# A nanobody against an HTH luxR-type domain from Runella

The target was an HTH luxR-type domain-containing protein from Runella, possibly represented here by a single domain.

Target sequence: MTPRDKFFEYDGQRISYREGEVLLACAQGLTIEQTAKKLFISQHTVKTHREKLRLRFSLQGYTKLVWFATKLQPELEKWIK

Starting nanobody (VHH): QVQLQESGGGLVQAGGSLRLSCAASGSVSSNNLEGWYRQAPGKQRELLASIFSDGDTLYADSVKDRFTISRDNAKNTVYLQINSLKPEDTAVYYCNSLQFGADYSVKFYWGQGTQVTVSS

Predicted starting complex, target first:
């Protein structure tokens, strides 16, 4: 099992490796375009990851998503490395 | 650019209270997220409380019965009321501000910190 097959667990929910990378980009203040370039994926895919995370954790709007990302940032930085 | 200035720290006896202030100046957006953190020597910076531009608040479990975040929009100032202080609360307290742009960009701003020291 590689690190990319693992999930980060928070509050009984799972965050995939790719979702974690998108969250870290949010915590770093990157736009959707910058995130897409950094991760070599489409902007549509970034938007989809963000939407799924917001729905999974009941985060209304991108300001709550960014807050959530900053809250988890230290743990995510350790896990994604 | 936004500048943040904390004040209100100091030396206080256990059981006491302080009110910390974070005054913002510069180009403050109407869509923002303000927060208070603390950092004790040798520890990671810890998020304590957040207030959103719509007025919603969130607290760390460790402090939610003792700390209250509030905002005075006319003064561009965010407050942290810290009650029932314990020696374990001794730390440098920082405010931050996340400023959200129309292009979904986010700018991060931090104050320089204010020392809170709680003696037994």

Residues are numbered sequentially along each chain, without an antibody numbering scheme. All structures and binding outcomes here are computer predictions, and none was measured.

The site lay mainly on the target's helical stretch from Tyr62 to Trp67. In the starting model, the nanobody's Leu33 in CDR1 and Ser50, Phe52 and Leu58 in CDR2 gathered around target Trp67, and its Asp56 formed a salt bridge with target Lys64. From CDR3, Phe100, Tyr104 and Val106 lay against target Tyr62, while Phe108 reached target Gln28 and Gly29.

Each trial altered the nanobody and was compared with the parent, the best design up to that point, beginning with the starting sequence.

## The faces around target Tyr62 and Trp67

Trial 1 changed Phe52 to Tyr and Val106 to Tyr, and the pair was predicted to be deleterious. In the parent, Phe52 rested on target Thr63, Lys64 and Trp67, and Val106 on target Tyr62. A new hydroxyl at 52 or a large ring at 106 may have been hard to accommodate, but the variant could not be placed reliably enough to tell.

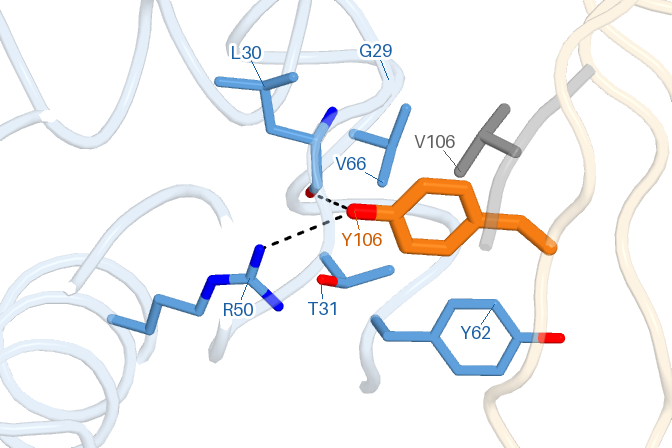
Val106 to Tyr near target Gly29, Tyr62 and Val66, with the old side chain gray, the new one orange and the target's residues blue. Each close-up shows one of several predicted models, with close polar atoms joined by dashes; a bond that most other predictions lack is treated as absent in the text.

Trial 2, Ser50 to Asp with Phe108 to Tyr, scored below the parent. The nanobody's Ser50 had hydrogen-bonded to target Trp67, and Phe108 had covered target Gln28 and Gly29. Both replacements added polarity, and a carboxylate beside an indole ring could be costly to bury. With the variant's position uncertain, that remained a conjecture.

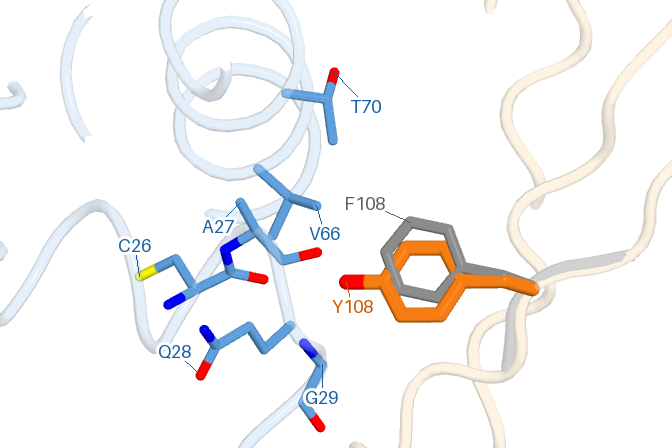
Phe108 to Tyr, laid onto the parent's pose, near target Ala27, Gln28, Gly29 and Thr70.

In trial 3, Gly101 to His and Ser105 to Asn weakened the modelled interaction. Gly101 had no consistent contact with the target, and Ser105 only grazed target Thr31, so the old contacts offered little explanation. Losing glycine's backbone freedom might have disturbed CDR3, although no dependable arrangement emerged to show it.

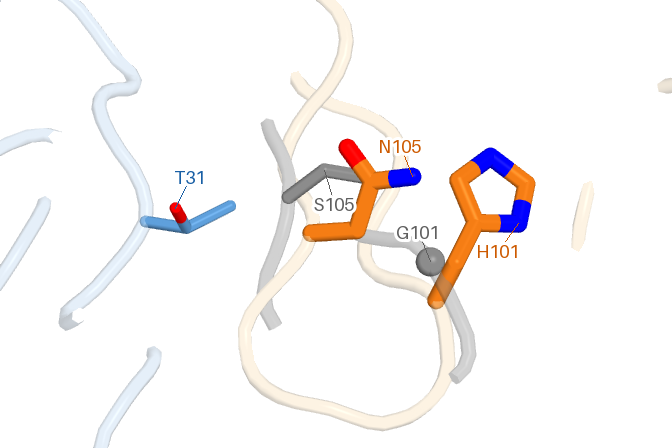
Ser105 to Asn and Gly101 to His, with target Thr31.

Trial 4 combined Ser50 to Asn with Phe108 to Gln and was disfavored by the calculation. Asparagine can hydrogen-bond, but needs more room than the serine that met target Trp67. Glutamine lacks the flat nonpolar face that Phe108 presented to target Gln28 and Gly29. Either could have mattered, as the model did not settle on a binding mode.

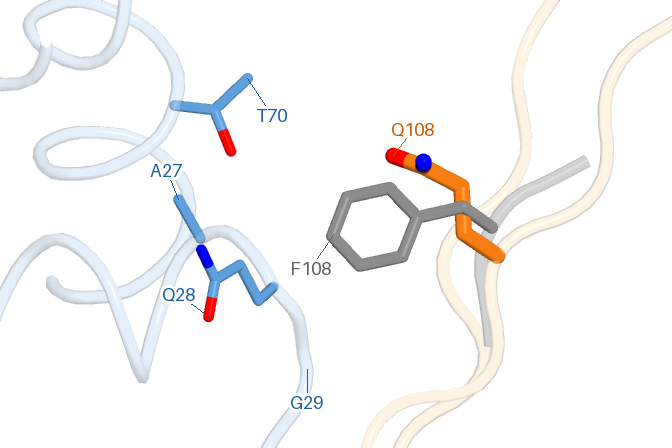
Phe108 to Gln beside target Ala27, Gln28, Gly29 and Thr70.

With Leu33 to Ile and Val106 to Arg, trial 5 was predicted to bind more weakly. Leu33 had leaned on target Trp67, and isoleucine moves the branch closer to the backbone. Arginine put a long, charged side chain where a compact valine had met target Tyr62. The new contacts were too uncertain to interpret.

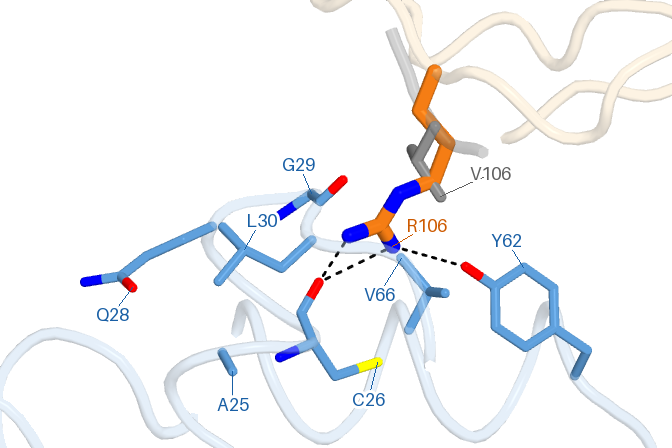
Val106 to Arg among target Gln28, Gly29, Tyr62 and Val66.

Trial 6 changed Ser50 to Val and Phe100 to Met, and scored below the parent. Valine has no side-chain group to hydrogen-bond with target Trp67, and flexible methionine may be a poor substitute for a ring spanning target Tyr62, Thr63 and Val66. This variant also lacked a trustworthy placement.

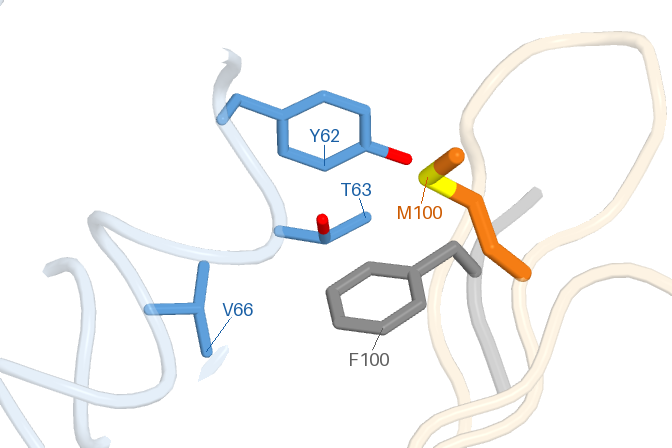
Phe100 to Met, laid onto the parent's pose, with target Tyr62, Thr63 and Val66.

The calculation disfavored trial 7, Tyr104 to His with Phe108 to Gly. The first replacement shrank the ring against target Tyr62, and the second removed the side chain over target Gln28 and Gly29. Lost packing was a plausible cause, but the complex was too poorly defined to check. The starting design remained the parent.

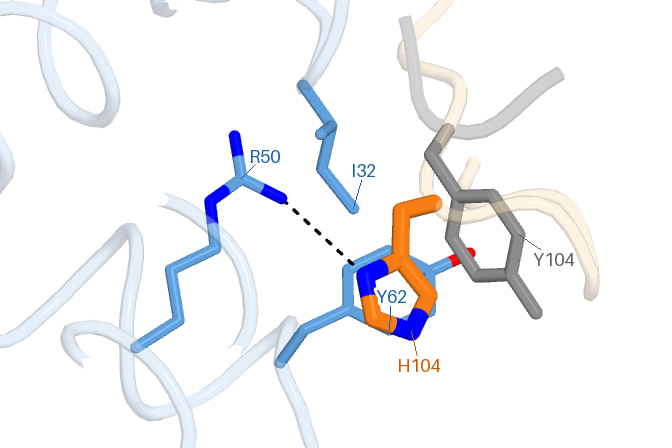
Tyr104 to His near target Ile32, Arg50 and Tyr62.

## CDR2 at target Lys64 and Trp67

Trial 8 changed Asp56 to Glu and Leu58 to Pro, and the modelled interaction got stronger. The longer acid kept the salt bridge to target Lys64, and proline lay against target Trp67 as leucine had. Proline rings often stack well on tryptophan, and they also restrain the backbone, which may have helped. Elsewhere, the nanobody's framework residue Gln44 gained a hydrogen bond to target Lys78. The replacements could not be credited separately, and both were carried forward.

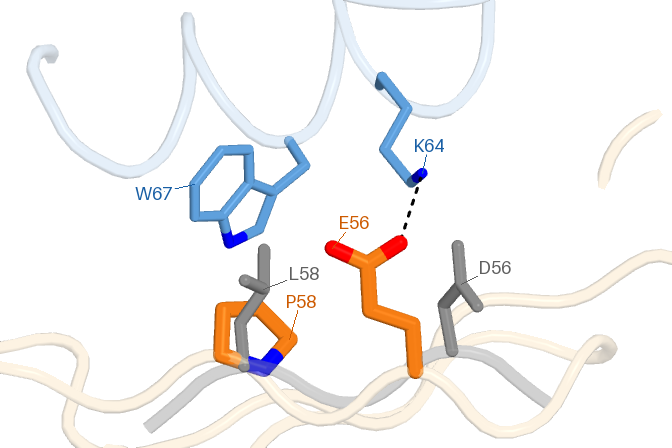
Leu58 to Pro and Asp56 to Glu, with target Lys64 and Trp67.

## CDR3 along target Tyr62 and Val66

Trial 9, Tyr104 to Asp alone, was predicted to be beneficial. Tyrosine had simply packed against target Tyr62. Aspartate kept that contact and added a salt bridge to target Arg50, along with a backbone hydrogen bond between position 104 and target Tyr62. The likely lesson was that a short acid could pair with the nearby positive charge while staying close to the aromatic ring. This variant became the parent.

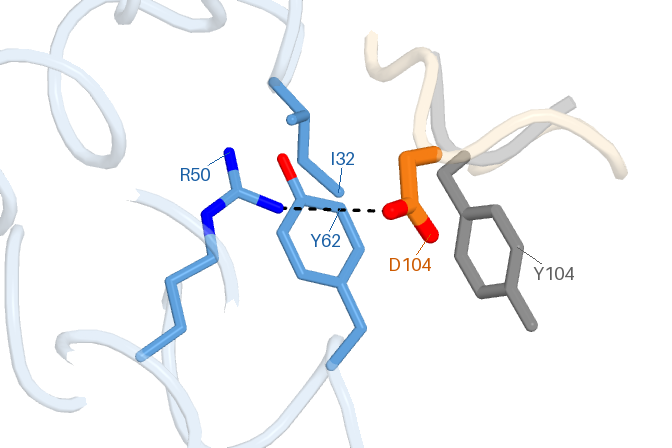
Tyr104 to Asp beside target Ile32, Arg50 and Tyr62.

Trial 10 changed Leu98 to Tyr and scored far below the parent. Leucine had only brushed target Val66, whereas tyrosine packed against target Ala27, Val66 and Thr70 and hydrogen-bonded to the Ala27 backbone. However, the nanobody's Phe108 lost target Thr70 and picked up Gln28, and its Ser50 lost the hydrogen bond to target Trp67. The new ring appeared to make its contacts at the expense of existing ones.

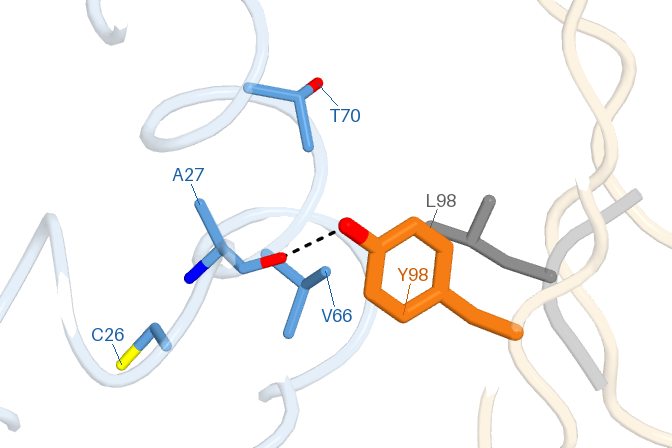
Leu98 to Tyr among target Cys26, Ala27, Val66 and Thr70.

Trial 11 paired Leu98 to Tyr with Val106 to Ala and was predicted to bind more weakly than the parent. Tyr98 made the same contacts, with the same losses at nanobody Ser50 and Phe108. Val106 had packed on target Gly29 in this parent, and alanine hardly reached it, though the nanobody's Leu33 gained target Val66. The setback was less severe than with tyrosine alone, for reasons the contacts left unclear.

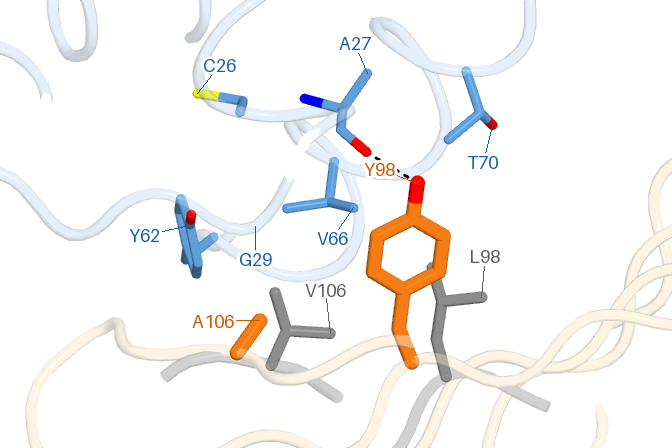
Leu98 to Tyr and Val106 to Ala, with target Ala27, Gly29, Tyr62, Val66 and Thr70.

## Target Trp67 and the flanks of the site

In trial 12, Leu33 to Gly with Pro58 to Ala was strongly disfavored by the calculation. Both parent residues had pressed against target Trp67, and the replacements stripped away nonpolar surface while loosening the backbone. The variant had no convincing docked position. Poorer enclosure of the tryptophan was a reasonable inference, without showing which replacement cost more.

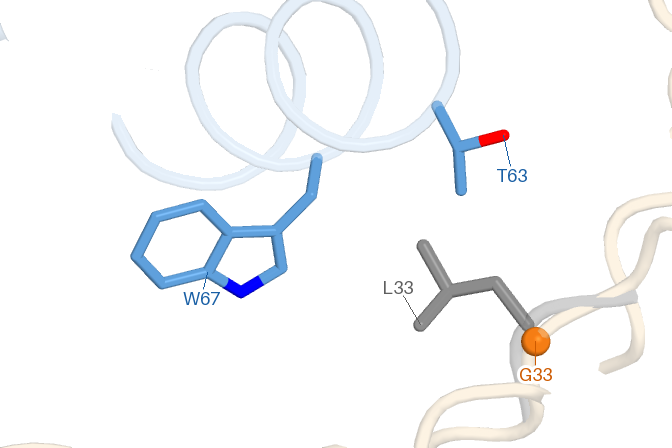
Leu33 to Gly, laid onto the parent's pose, with target Thr63 and Trp67.

Trial 13, Leu33 to Gln with Asp104 to Leu, was predicted to be deleterious. Glutamine still lay against target Trp67. Leucine at 104 gave up the salt bridge to target Arg50 and the backbone hydrogen bond, and scarcely met target Tyr62. The nanobody's Leu47 and Ser50 gained packing on target Trp67 and its Leu98 on target Val66, while Phe108 lost target Thr70. The result fitted the value of an acid at 104, although Gln33 may have contributed.

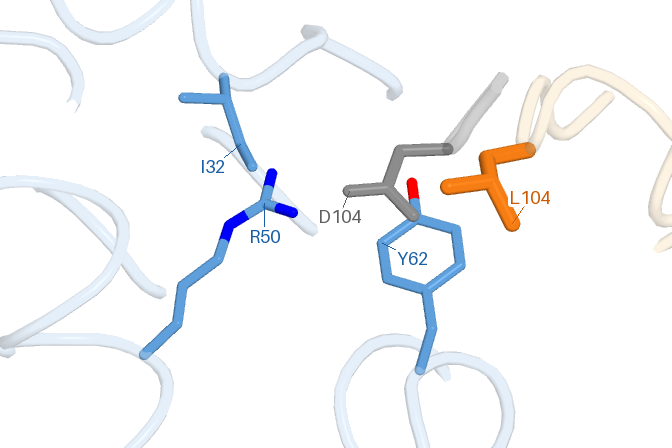
Asp104 to Leu near target Ile32, Arg50 and Tyr62.

Trial 14 changed Glu56 to Leu and Asp103 to Glu, and was predicted to bind more tightly. Leucine gave up the salt bridge to target Lys64 and made only glancing contact with it, while neither acid at 103 touched the target consistently. These contacts did not explain the gain. Exposed salt bridges often contribute little because water solvates both partners well, and this one seemed dispensable. Both replacements passed into the new parent.

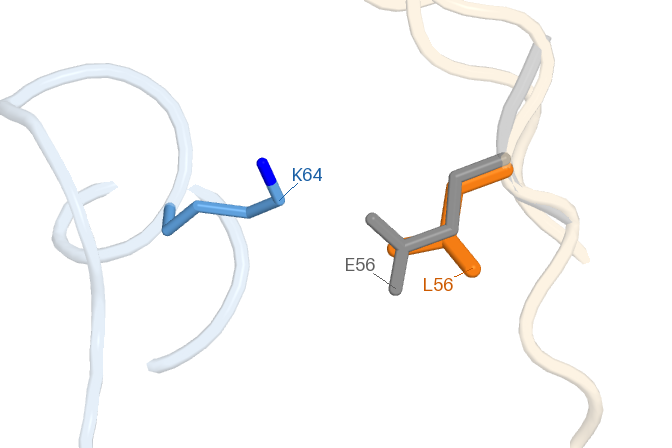
Glu56 to Leu beside target Lys64.

With Leu56 to Pro and Pro58 to Ile, trial 15 scored far below the parent. Position 56 lost its light contact with target Lys64, but Ile58 still packed on target Trp67. The nanobody's Leu33 lost target Thr63, and its Asp104 recovered the backbone hydrogen bond to target Tyr62, which this parent lacked. Such modest changes hardly accounted for the drop, though moving the proline may have altered the backbone preferences of CDR2.

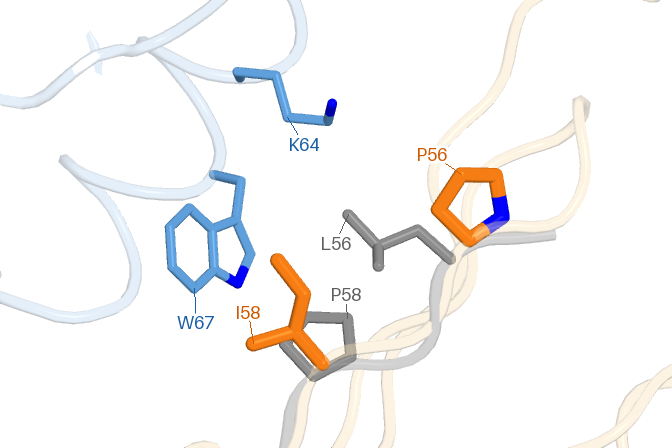
Pro58 to Ile and Leu56 to Pro, with target Lys64 and Trp67.

## CDR3 over target Ala27 and Gly29

Trial 16 applied Leu98 to Tyr and Val106 to Ala to the current parent, and the modelled interaction became much weaker. Tyr98 again hydrogen-bonded to the backbone of target Ala27 and packed on Ala27, Val66 and Thr70. Valine at 106 had spanned target Gly29 and Tyr62, whereas alanine only skimmed Gly29. The nanobody's Phe108 exchanged target Ala27 and Gly29 for Gln28, and its Leu33 lost target Thr63.

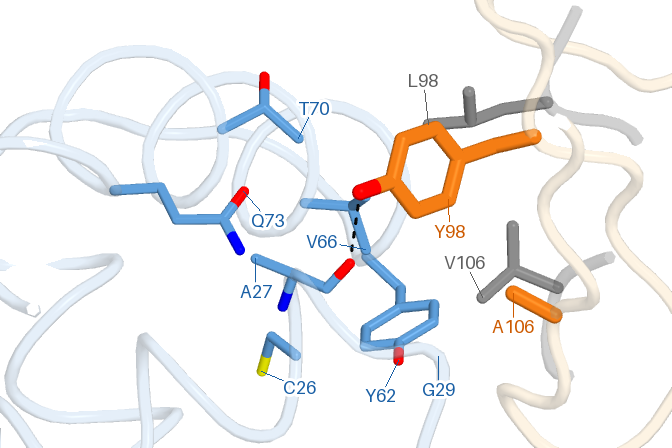
Leu98 to Tyr and Val106 to Ala near target Ala27, Gly29, Tyr62, Val66 and Thr70.

Trial 17, Val106 to Ala by itself, was predicted to be strongly deleterious. Packing against target Gly29 and Tyr62 dwindled to marginal contact. The nanobody's Leu33 again lost target Thr63, and the return of the Asp104 backbone hydrogen bond did not compensate. In this parent, valine's two methyl groups apparently filled space that alanine could not.

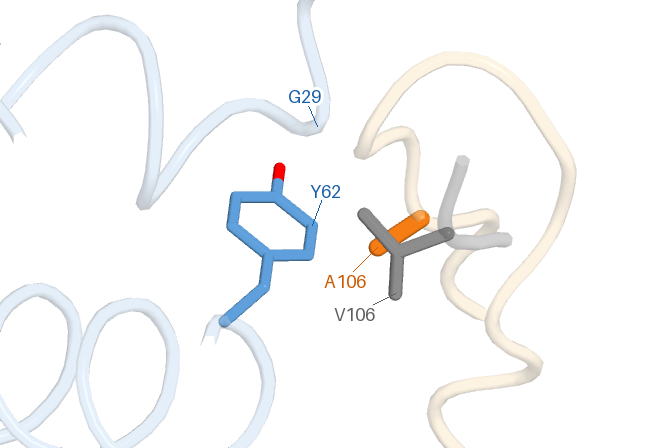
Val106 to Ala with target Gly29 and Tyr62.

Trial 18 made Leu98 to Tyr alone and was predicted to bind far more weakly. In place of leucine's slight touch on target Val66, tyrosine made its familiar contacts with target Ala27, Val66 and Thr70. The nanobody's Phe108 lost target Ala27 and Thr70 and gained Gln28, and its Leu33 lost target Thr63. Every Tyr98 variant had changed the contacts of Phe108, suggesting that the two rings competed for one patch.

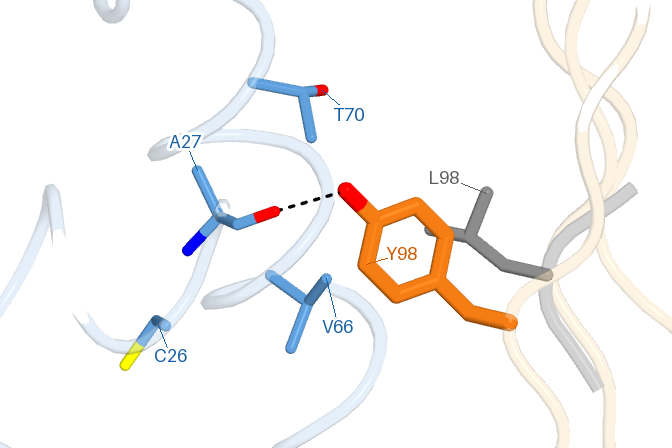
Leu98 to Tyr beside target Cys26, Ala27, Val66 and Thr70.

## The assembled interface

The best design came from trial 14 and scored far above the start, with moderate confidence in its predicted interface. Its net replacements were Asp56 to Leu, Leu58 to Pro, Asp103 to Glu and Tyr104 to Asp.

Final nanobody: QVQLQESGGGLVQAGGSLRLSCAASGSVSSNNLEGWYRQAPGKQRELLASIFSDGLTPYADSVKDRFTISRDNAKNTVYLQINSLKPEDTAVYYCNSLQFGAEDSVKFYWGQGTQVTVSS

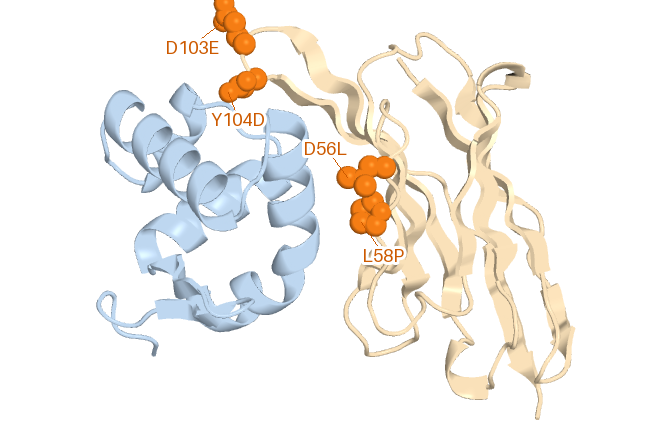
The whole final complex, with the target pale blue, the nanobody pale orange and the side chains that differ from the start as orange spheres.

The predictions favored a snug, largely nonpolar surround for target Trp67, supplied by the nanobody's Leu33, Phe52 and Pro58, with a small hydrogen-bonding Ser50. In CDR3 they favored Phe100 across target Tyr62, Thr63 and Val66, and Phe108 over target Ala27, Gly29, Val66 and Thr70. These positions were only changed in pairs, so their individual requirements are less certain. The framework also took part, with Gln44 hydrogen-bonding to target Lys78 and the Pro74 backbone, and Leu47 resting on target Lys71.

The clearest preferences came from single replacements in the nanobody: a short acid at 104 to pair with target Arg50, valine rather than alanine at 106 against target Gly29 and Tyr62, and leucine rather than tyrosine at 98. An acid facing target Lys64 appeared optional. Above all, the predictions argued against thinning the packing around target Trp67 and Tyr62, and against adding a bulky ring whose new contacts displace those of Phe108.